# Mutating a minibinder against a probable chorismate pyruvate-lyase

The target was a probable chorismate pyruvate-lyase from Nitrosomonadaceae.

Target sequence: MKANPPLAWHPVPVSAPVNLRWWLMHQESLTRLLQAHCEHFRVEPVFQTLATACIDELEVMNLRRQNQVLVREVYLRCNETPVVFAHSIVKKEHLRGAWRGLSRLGNRSLGTMLFTNPLIQRTPLAFKKLKPHHPLFERACKQLQMRPINLWARRSLFILLRQPILVTEVFLPAIHQL

Starting binder sequence: QFDFDDFDGEDYKPDVREVLKNKTEKKILKALEYWYKEVLESDEDDRKFALVLLKAVIDFYEEYLKENNQ

The two are predicted to dock like this:
């Protein structure tokens, strides 16, 4: 058993159920994968504002706690059922650089842009089992009728012109029905 | 209005080179296609940035052709 610091994200999703691991470890566009498994795929934006980052995002984004980021949160829905909660952050100053126009994305899929722009590079996926005390757990569960004991998440950086956006995807219980 | 002096393709040429230097010609052409579409489809605020990136990719592709044309 690896000793894990409270803030750590891991290179493999140890102890994730086998069927969930298939989703977690998918290297290509999650949007495209969901579109292939859903009759009616839709992105629902639920939050977009300037804020500070979560504490376990500071080091990977090279942020100090007081730095402002644009936070964008959406549900990815299959046949109107939320299956993924996506939480993205980008440094405020990068909204006037590589990530201009992100604040005007609306209900369009960030994932489509991230996987079609050939100048974007992606870091390897990292994984975490979120417990109820994690800031993203509560936010992800807002539209769930039954609250699970834990949720699996993955994240990576997408880098354009040395300017990163951190995308975290929290997999919701309904994903098992796909 | 655009402020073209804020964006210079020279500022991004090293970054574009780093990303594309080991890519196939097909992938370089896809980058040209992508940024050309961004110029056509962007509003006023985003078009000058897209144009800067398109110019940087064009410059890289010209270098690629010279290096691979014999």
């Amino acid at each position: 058993m690896k000793a894990n610091p409270p803030l750590a994200w891991h290179p493999v999703p140890v102890s994730a159920p086998v069927n969930l691991r298939w989703w977690l470890m998918h290297q290509e566009s999650l949007t495209r994968l969901l579109q292939a498994h859903c009759e009616h795929f839709r992105v629902e934006p639920v939050f977009q504002t300037l804020a500070t980052a979560c504490i376990d995002e500071l080091e990977v984004m090279n942020l100090r706690r007081q730095n402002q980021v644009l936070v964008r949160e959406v549900y990815l829905r299959c046949n109107e059922t939320p299956v993924v909660f996506a939480h993205s952050i980008v440094k405020k100053e990068h909204l006037r650089g590589a990530w201009r126009g992100l604040s005007r994305l609306g209900n369009r899929s960030l994932g489509t842009m991230l996987f079609t722009n050939p100048l974007i590079q992606r870091t390897p996926l990292a994984f975490k089992k979120l417990k109820p005390h994690h800031p993203l757990f509560e936010r992800a569960c807002k539209q769930l009728q039954m609250r699970p004991i834990n949720l699996w998440a993955r994240r990576s950086l997408f880098i354009l012109l040395r300017q990163p956006i951190l995308v975290t995807e929290v997999f919701l219980p309904a994903i098992h029905q796909l | 209005q655009f402020d073209f002096d804020d964006f210079d393709g020279e500022d991004y040429k090293p970054d574009v080179r780093e990303v594309l230097k080991n890519k196939t010609e097909k992938k370089i052409l896809k980058a040209l296609e992508y940024w050309y579409k961004e110029v056509l489809e962007s509003d006023e605020d985003d078009r000058k940035f897209a144009l800067v990136l398109l110019k940087a990719v064009i410059d890289f592709y010209e270098e690629y052709l010279k290096e691979n044309n014999q």

Nothing was measured experimentally; all structures and effects on binding were computed predictions.

## 1. D15T

D15T was predicted to render the binder about as potent as its parent, the starting design. In binder helix 1, Asp15 had rested against target Leu161 and Arg162, forming a salt bridge with the arginine. Threonine kept only the leucine contact, and binder Trp35 lost touch with target Asn117. The salt bridge therefore seemed dispensable. The parent was retained.

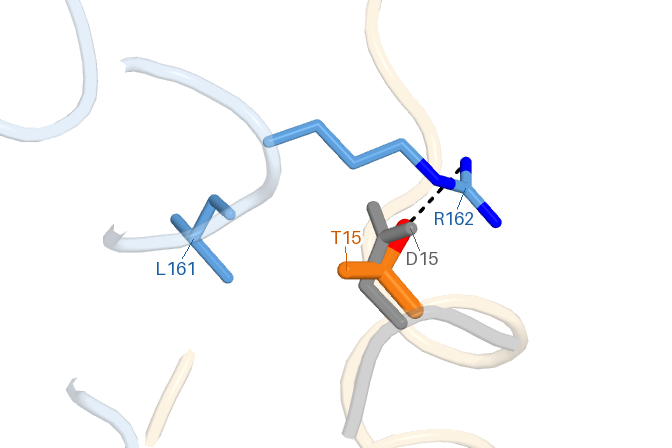
D15T beside target Leu161 and Arg162, with the old side chain in gray, the new one in orange and target residues in blue. Here and below, any dashes link polar atoms that lie close in one sampled model; the text follows the consensus of the predictions, so the two can differ.

## 2. D15A

When D15A was introduced, the modelled complex was tighter. Alanine gave up the salt bridge but, unlike threonine, touched both Leu161 and Arg162 of the target. Elsewhere, binder Trp35 and Val57 parted from target Asn117 and Leu119, respectively. A small, helix-favoring side chain may have fitted against this target loop better than aspartate or branched threonine. This variant became the parent.

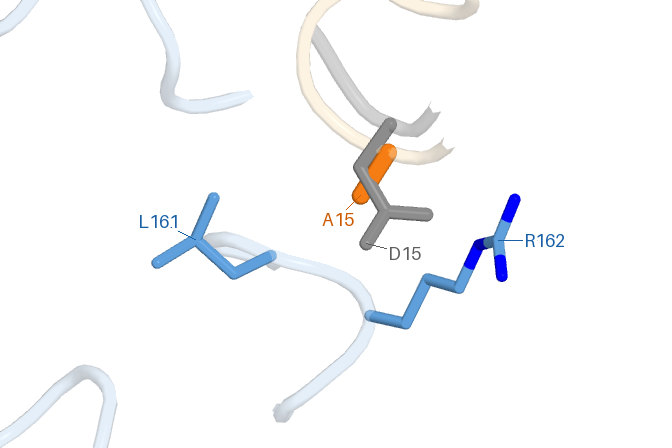
D15A with target Leu161 and Arg162.

## 3. A15G, D46S, L53K

A15G, D46S and L53K left the design a far weaker predicted binder, with no reliable placement on the target. In the parent, Ala15 and helix 3 residue Leu53 had both touched target Leu161, while binder Asp46 paired with target Arg100 and Arg104. Losing a methyl group, removing an acid and putting a charge beside a leucine could each have contributed.

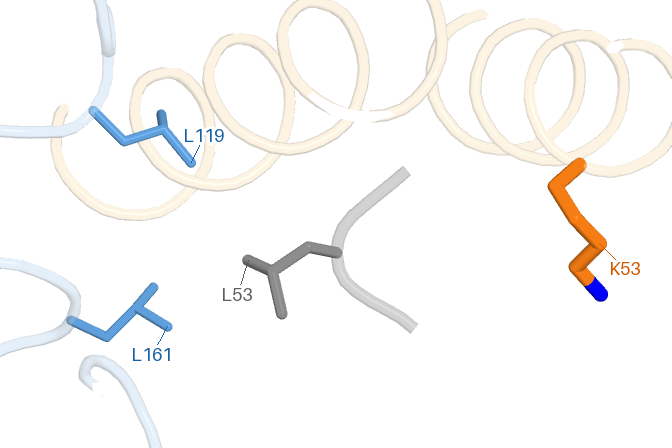
L53K overlaid on the parent's pose, with target Leu119 and Leu161.

## 4. D11Y

Upon D11Y, the complex was predicted to form less readily. Neither aspartate nor tyrosine at this helix 1 position made a lasting contact with the target, and the only gain was binder Val57 returning to target Leu119. The contacts did not explain the decline, and the parent stood.

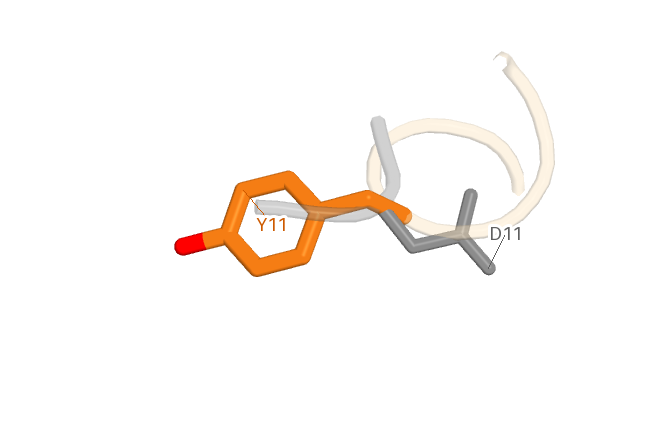
D11Y, with no target residue near enough to be drawn.

## 5. R17A, Y34L, F49H

R17A, Y34L and F49H were expected to render the binder much less potent, and its bound position became uncertain. Binder Arg17 had had no steady target partner. Tyr34 in binder helix 2, however, had covered target Thr116, Asn117 and Pro118, while Phe49 in helix 3 lay against target Gly97, Ala98, Arg100 and Leu161. Smaller leucine and more polar histidine may have been poor substitutes for these broad rings, though their effects were not separated.

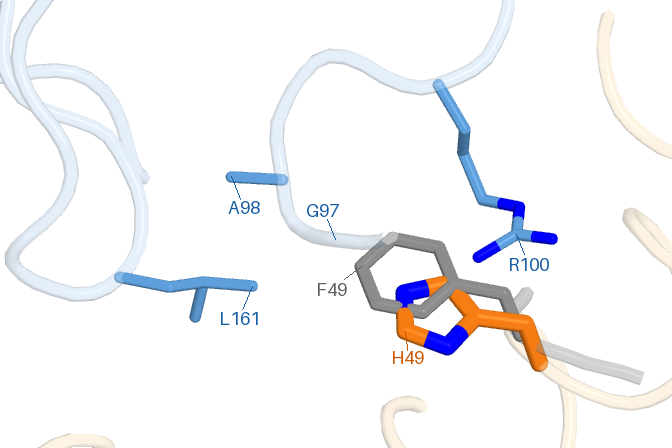
F49H superimposed on the parent's pose, with target Gly97, Ala98, Arg100 and Leu161.

## 6. P14K

With P14K introduced, the computed complex was weaker. Pro14 in binder helix 1 had only grazed target Arg162, and the lysine variant could not be placed with confidence. A positive charge near that arginine might have been repelled, but there were no dependable new contacts to confirm this.

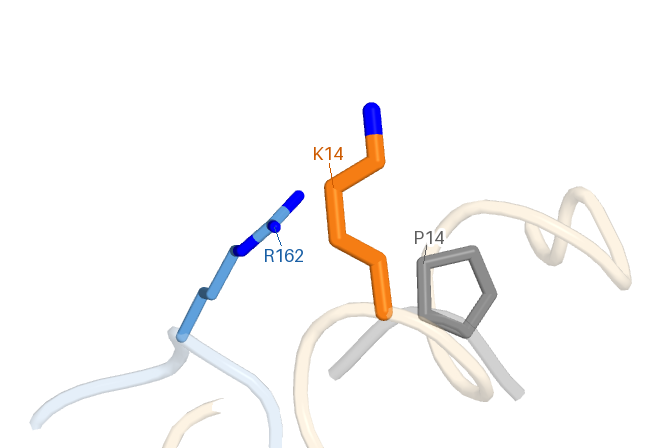
P14K near target Arg162.

## 7. A15G, L53K

A15G and L53K left the design a much weaker binder in the prediction, without a well-defined binding mode. Binder Asp46 was intact this time, so D46S was not needed for a large loss like that of variant 3. Both mutations altered nonpolar side chains that had met target Leu161, suggesting that this leucine needed nonpolar cover, although glycine could also have loosened helix 1.

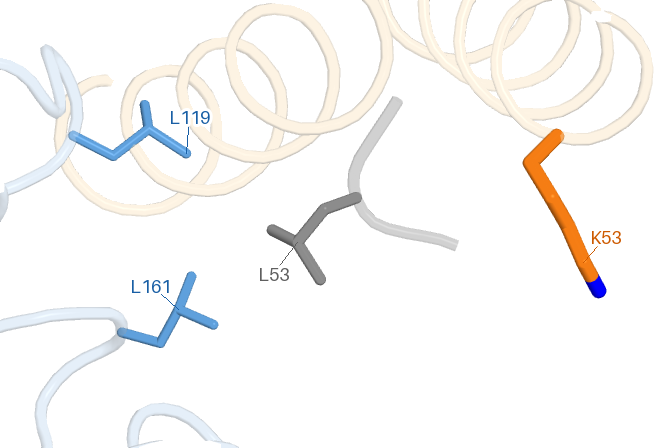
L53K laid onto the parent's pose, beside target Leu119 and Leu161.

## 8. A15M, Y34D

Upon A15M and Y34D, the modelled complex formed far less readily, and no trustworthy arrangement emerged. Methionine may have crowded the space that binder Ala15 had occupied beside target Leu161 and Arg162. Aspartate replaced the ring lying across target Thr116, Asn117 and Pro118 with a short, charged group that is costly to bury. Either or both could have caused the loss.

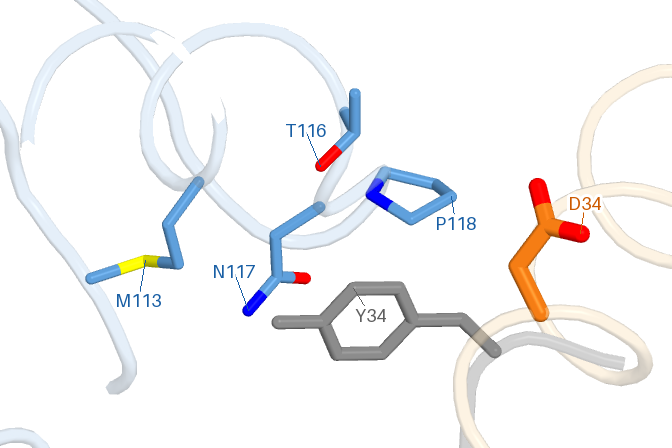
Y34D overlaid on the parent's pose, with target Met113, Thr116, Asn117 and Pro118.

## 9. A31G

A31G was predicted to render the binder less potent than the parent. The methyl group of Ala31, in binder helix 2, had sat against target Pro118, and without it the binder's placement was uncertain. Glycine probably cost a small hydrophobic contact, some helix stability, or both.

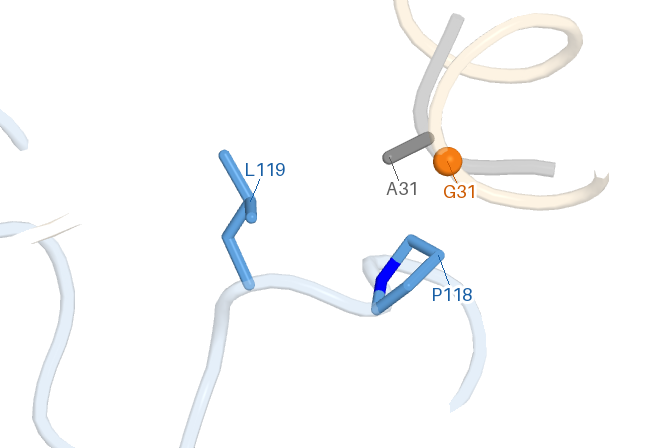
A31G with target Pro118 and Leu119.

## 10. V19Y, L20V

When V19Y and L20V were introduced, the predicted complex was far weaker and its geometry unresolved. Both helix 1 residues had leaned on target Leu119, with binder Val19 also reaching target Gln121. Enlarging one side chain while shortening its neighbor plausibly spoiled the fit around that leucine.

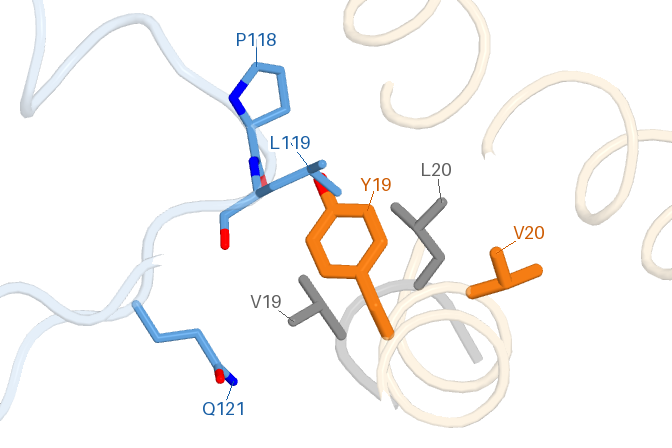
V19Y and L20V laid onto the parent's pose, with target Pro118, Leu119 and Gln121.

## 11. D6W, A31F

D6W and A31F left the design a far weaker computed binder, lacking a credible bound orientation. Asp6, in a binder loop, had merely brushed target Arg96, whereas binder Ala31 had been in contact with target Pro118. Taken with A31G, this suggested that position 31 had room for a methyl group but not a ring, although the tryptophan could have shared the blame.

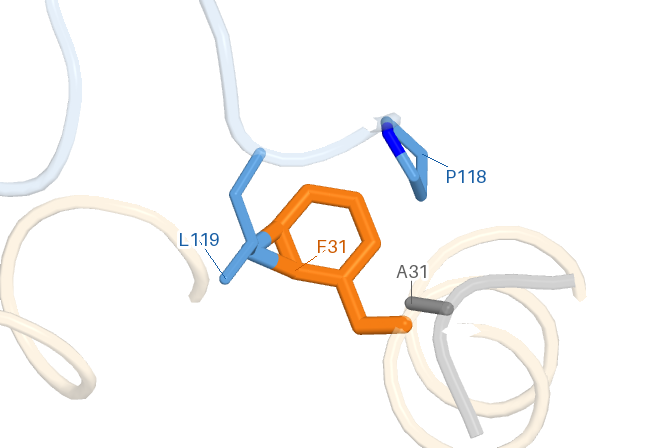
A31F beside target Pro118 and Leu119.

## 12. P14G, W35Y

Upon P14G and W35Y, the complex was predicted to form more readily. Binder Gly14, like the proline, only skimmed target Arg162. In helix 2, Tyr35 kept the tryptophan's contact with target Leu119 and added a hydrogen bond to target Asn117, so a ring with a hydroxyl seemed suited to this mixed surface. Removing proline may also have let helix 1 adjust, and neither mutation was tested alone.

Binder Asp11 gained a salt bridge to target Arg162, while binder Asp46 lost its bridge to target Arg100. Binder Val16 and Phe49 also parted from target Leu119 and Leu161, respectively. Both mutations joined D15A in the new parent.

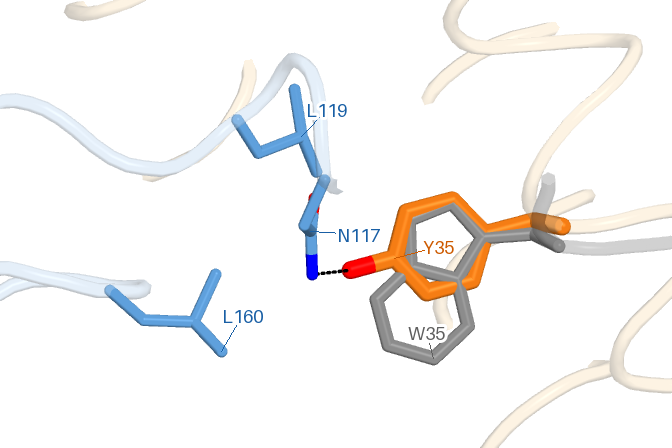
W35Y with target Asn117, Leu119 and Leu160.

## 13. D8E, Y12L, E18V

D8E, Y12L and E18V were computed to render the binder much less potent than the new parent. Binder loop residue 8 lost its faint contacts with target Arg96, Gly97 and Arg100. In helix 1, Leu12 still touched target Leu161, as tyrosine had, but Val18 gave up glutamate's salt bridge to target Arg162 and scarcely reached target Gln121. Binder Phe49 regained target Leu161. The missing charge pair or the missing ring may have outweighed that gain.

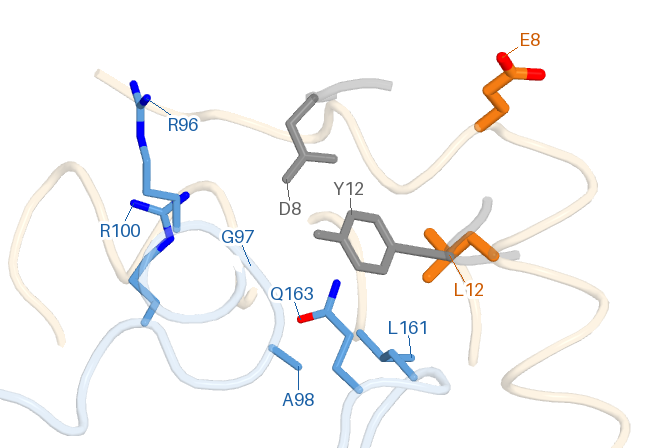
Y12L and D8E with target Arg96, Gly97, Ala98, Arg100, Leu161 and Gln163.

## 14. F7K, E18Q, Y34K

When F7K, E18Q and Y34K were introduced, the modelled complex was much weaker, with no settled binding position. Binder Phe7, in a loop, had lain against target Arg100; binder Glu18 had paired with target Arg162; and binder Tyr34 had covered target Thr116 through Pro118. Every mutation made the binder more positive, probably a poor match for this arginine-rich site, and the lost aromatic surfaces may have added to the cost.

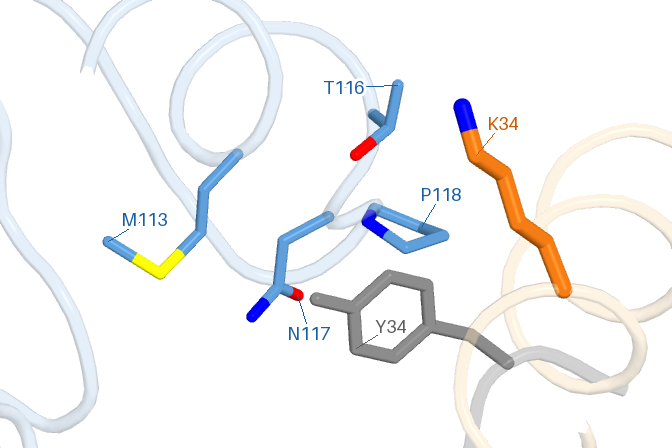
Y34K superimposed on the parent's pose, with target Met113, Thr116, Asn117 and Pro118.

## 15. Y34F, A56G

Y34F and A56G left the design a weaker predicted binder. Phenylalanine preserved the contacts with target Thr116, Asn117 and Pro118, and binder position 56 had no steady target partner before or after. Binder Asp8 even gained a salt bridge to target Arg100, and binder Phe49 again met target Leu161. These contacts did not account for the loss; the missing hydroxyl or a glycine within helix 3 might have.

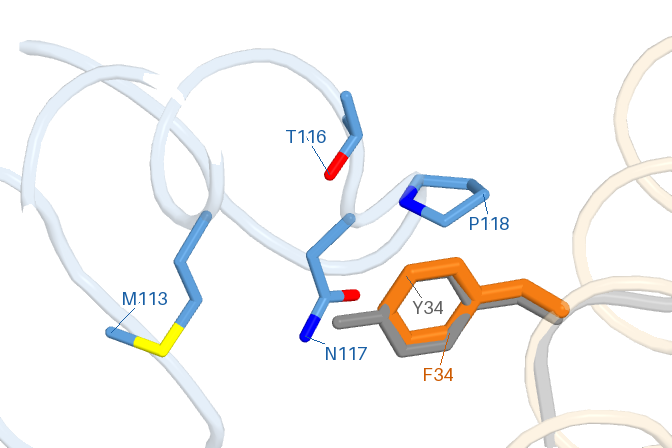
Y34F with target Met113, Thr116, Asn117 and Pro118.

## 16. D11Y, L53V

Upon D11Y and L53V, the computed complex formed far more readily. Binder Tyr11 lost aspartate's salt bridge to target Arg162 but kept the backbone hydrogen bond, lay against that arginine and hydrogen-bonded to the backbone of target Leu161. Binder Val53 touched target Leu161, as leucine had. Binder Tyr12 gained a hydrogen bond to target Gln163 and binder Ala31 reached target Leu119, while binder Phe49 left target Arg100.

D11Y alone had been unfavorable in variant 4, when position 11 was not engaging the target. Its value therefore seemed to depend on the surrounding mutations, though the share owed to L53V was unknown. This variant became the parent.

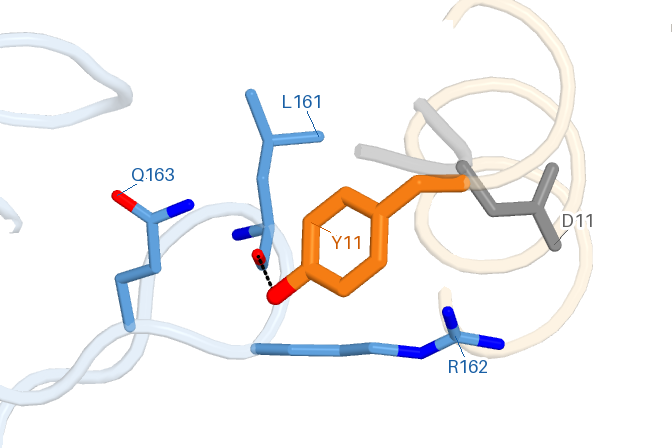
D11Y with target Leu161, Arg162 and Gln163.

## 17. V19T, E38L, A50Y

V19T, E38L and A50Y were predicted to render the binder more potent. Binder Thr19, similar in size to valine, stayed on target Leu119 but released target Gln121. Position 38 in helix 2 had no stable target contact with either side chain. In helix 3, Tyr50 spanned a gap that alanine had not, hydrogen-bonding to the backbone of target Arg100, and binder Phe49 returned to that arginine. This anchoring was a plausible, but not isolated, source of the gain. All three mutations were carried forward.

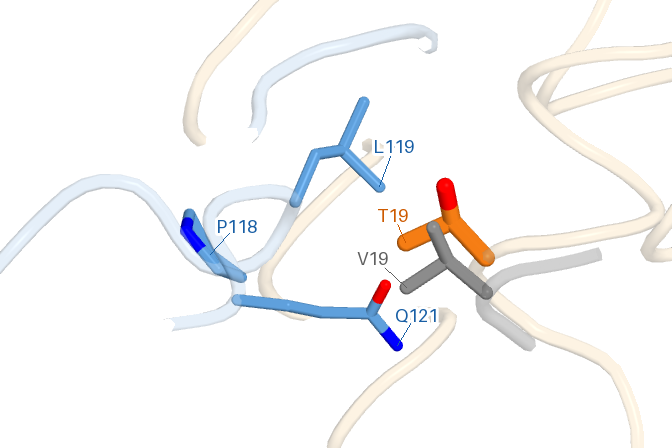
V19T with target Pro118, Leu119 and Gln121.

## 18. A15D, T19V, L38E

When the reversions A15D, T19V and L38E were introduced, the predicted complex was far weaker. Binder Asp15 recovered its salt bridge to target Arg162, and binder Val19 and Phe49 regained target Gln121 and Leu161, respectively. Binder Glu38 had no steady target partner. Binder Tyr11, however, lost its hydrogen bonds to target Leu161 and Arg162 and its packing against the arginine. The aspartate may have competed with the tyrosine for that arginine, although the other reversions could also have mattered. The parent was kept.

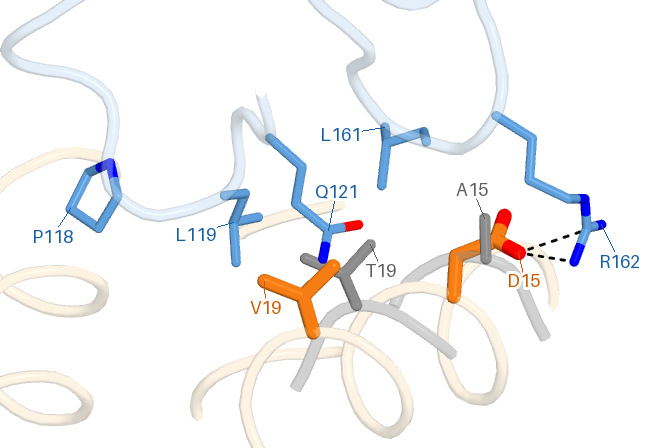
A15D and T19V with target Pro118, Leu119, Gln121, Leu161 and Arg162.

## The final design and what the target wanted

Variant 17 was the best overall, with a confidently modelled interface and far better predicted binding than the start. It carried D11Y, P14G, D15A, V19T, W35Y, E38L, A50Y and L53V.

Final binder sequence: QFDFDDFDGEYYKGAVRETLKNKTEKKILKALEYYYKLVLESDEDDRKFYLVVLKAVIDFYEEYLKENNQ

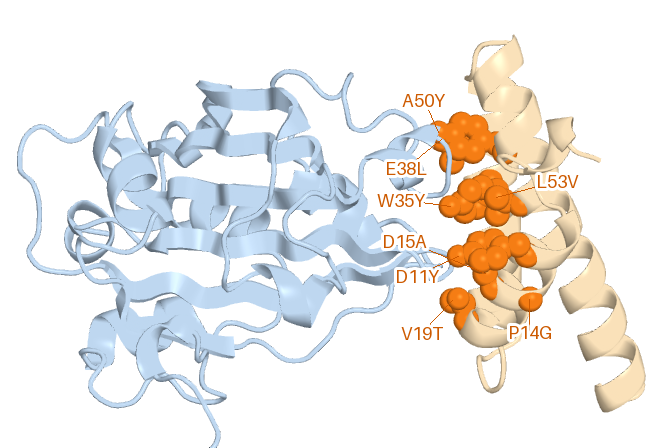
The whole final complex, with the target in pale blue, the binder in pale orange and side chains that differ from the start as orange spheres.

At the target's Leu161, Arg162 and Gln163, the predictions favored hydrogen-bonding tyrosines at binder positions 11 and 12, a small alanine at 15, glutamate at 18 to supply the salt bridge, and a nonpolar residue such as valine at 53. Binder Tyr11 was favored only in designs that also had Gly14, Tyr35 and Val53.

Along target Thr116 to Leu119, they favored tyrosines at binder positions 34 and 35, alanine at 31, a compact side chain at 19 and leucine at 20, with binder Lys27 and Lys30 resting on target Pro118. Around target Gly97 to Arg104, they favored an acid at binder position 46 for the arginines, phenylalanine at 49 for packing and tyrosine at 50 to reach the backbone.

The predictions disfavored designs with new lysines at the interface, a charge at 34 or 53, bulky residues at 15, 19 or 31, or glycine at 15, 31 or 56, though most of this evidence came from combined mutations. An added salt bridge did not guarantee better predicted binding: the favored designs combined aromatic packing and hydrogen bonds with small side chains where the helices met the target's loops.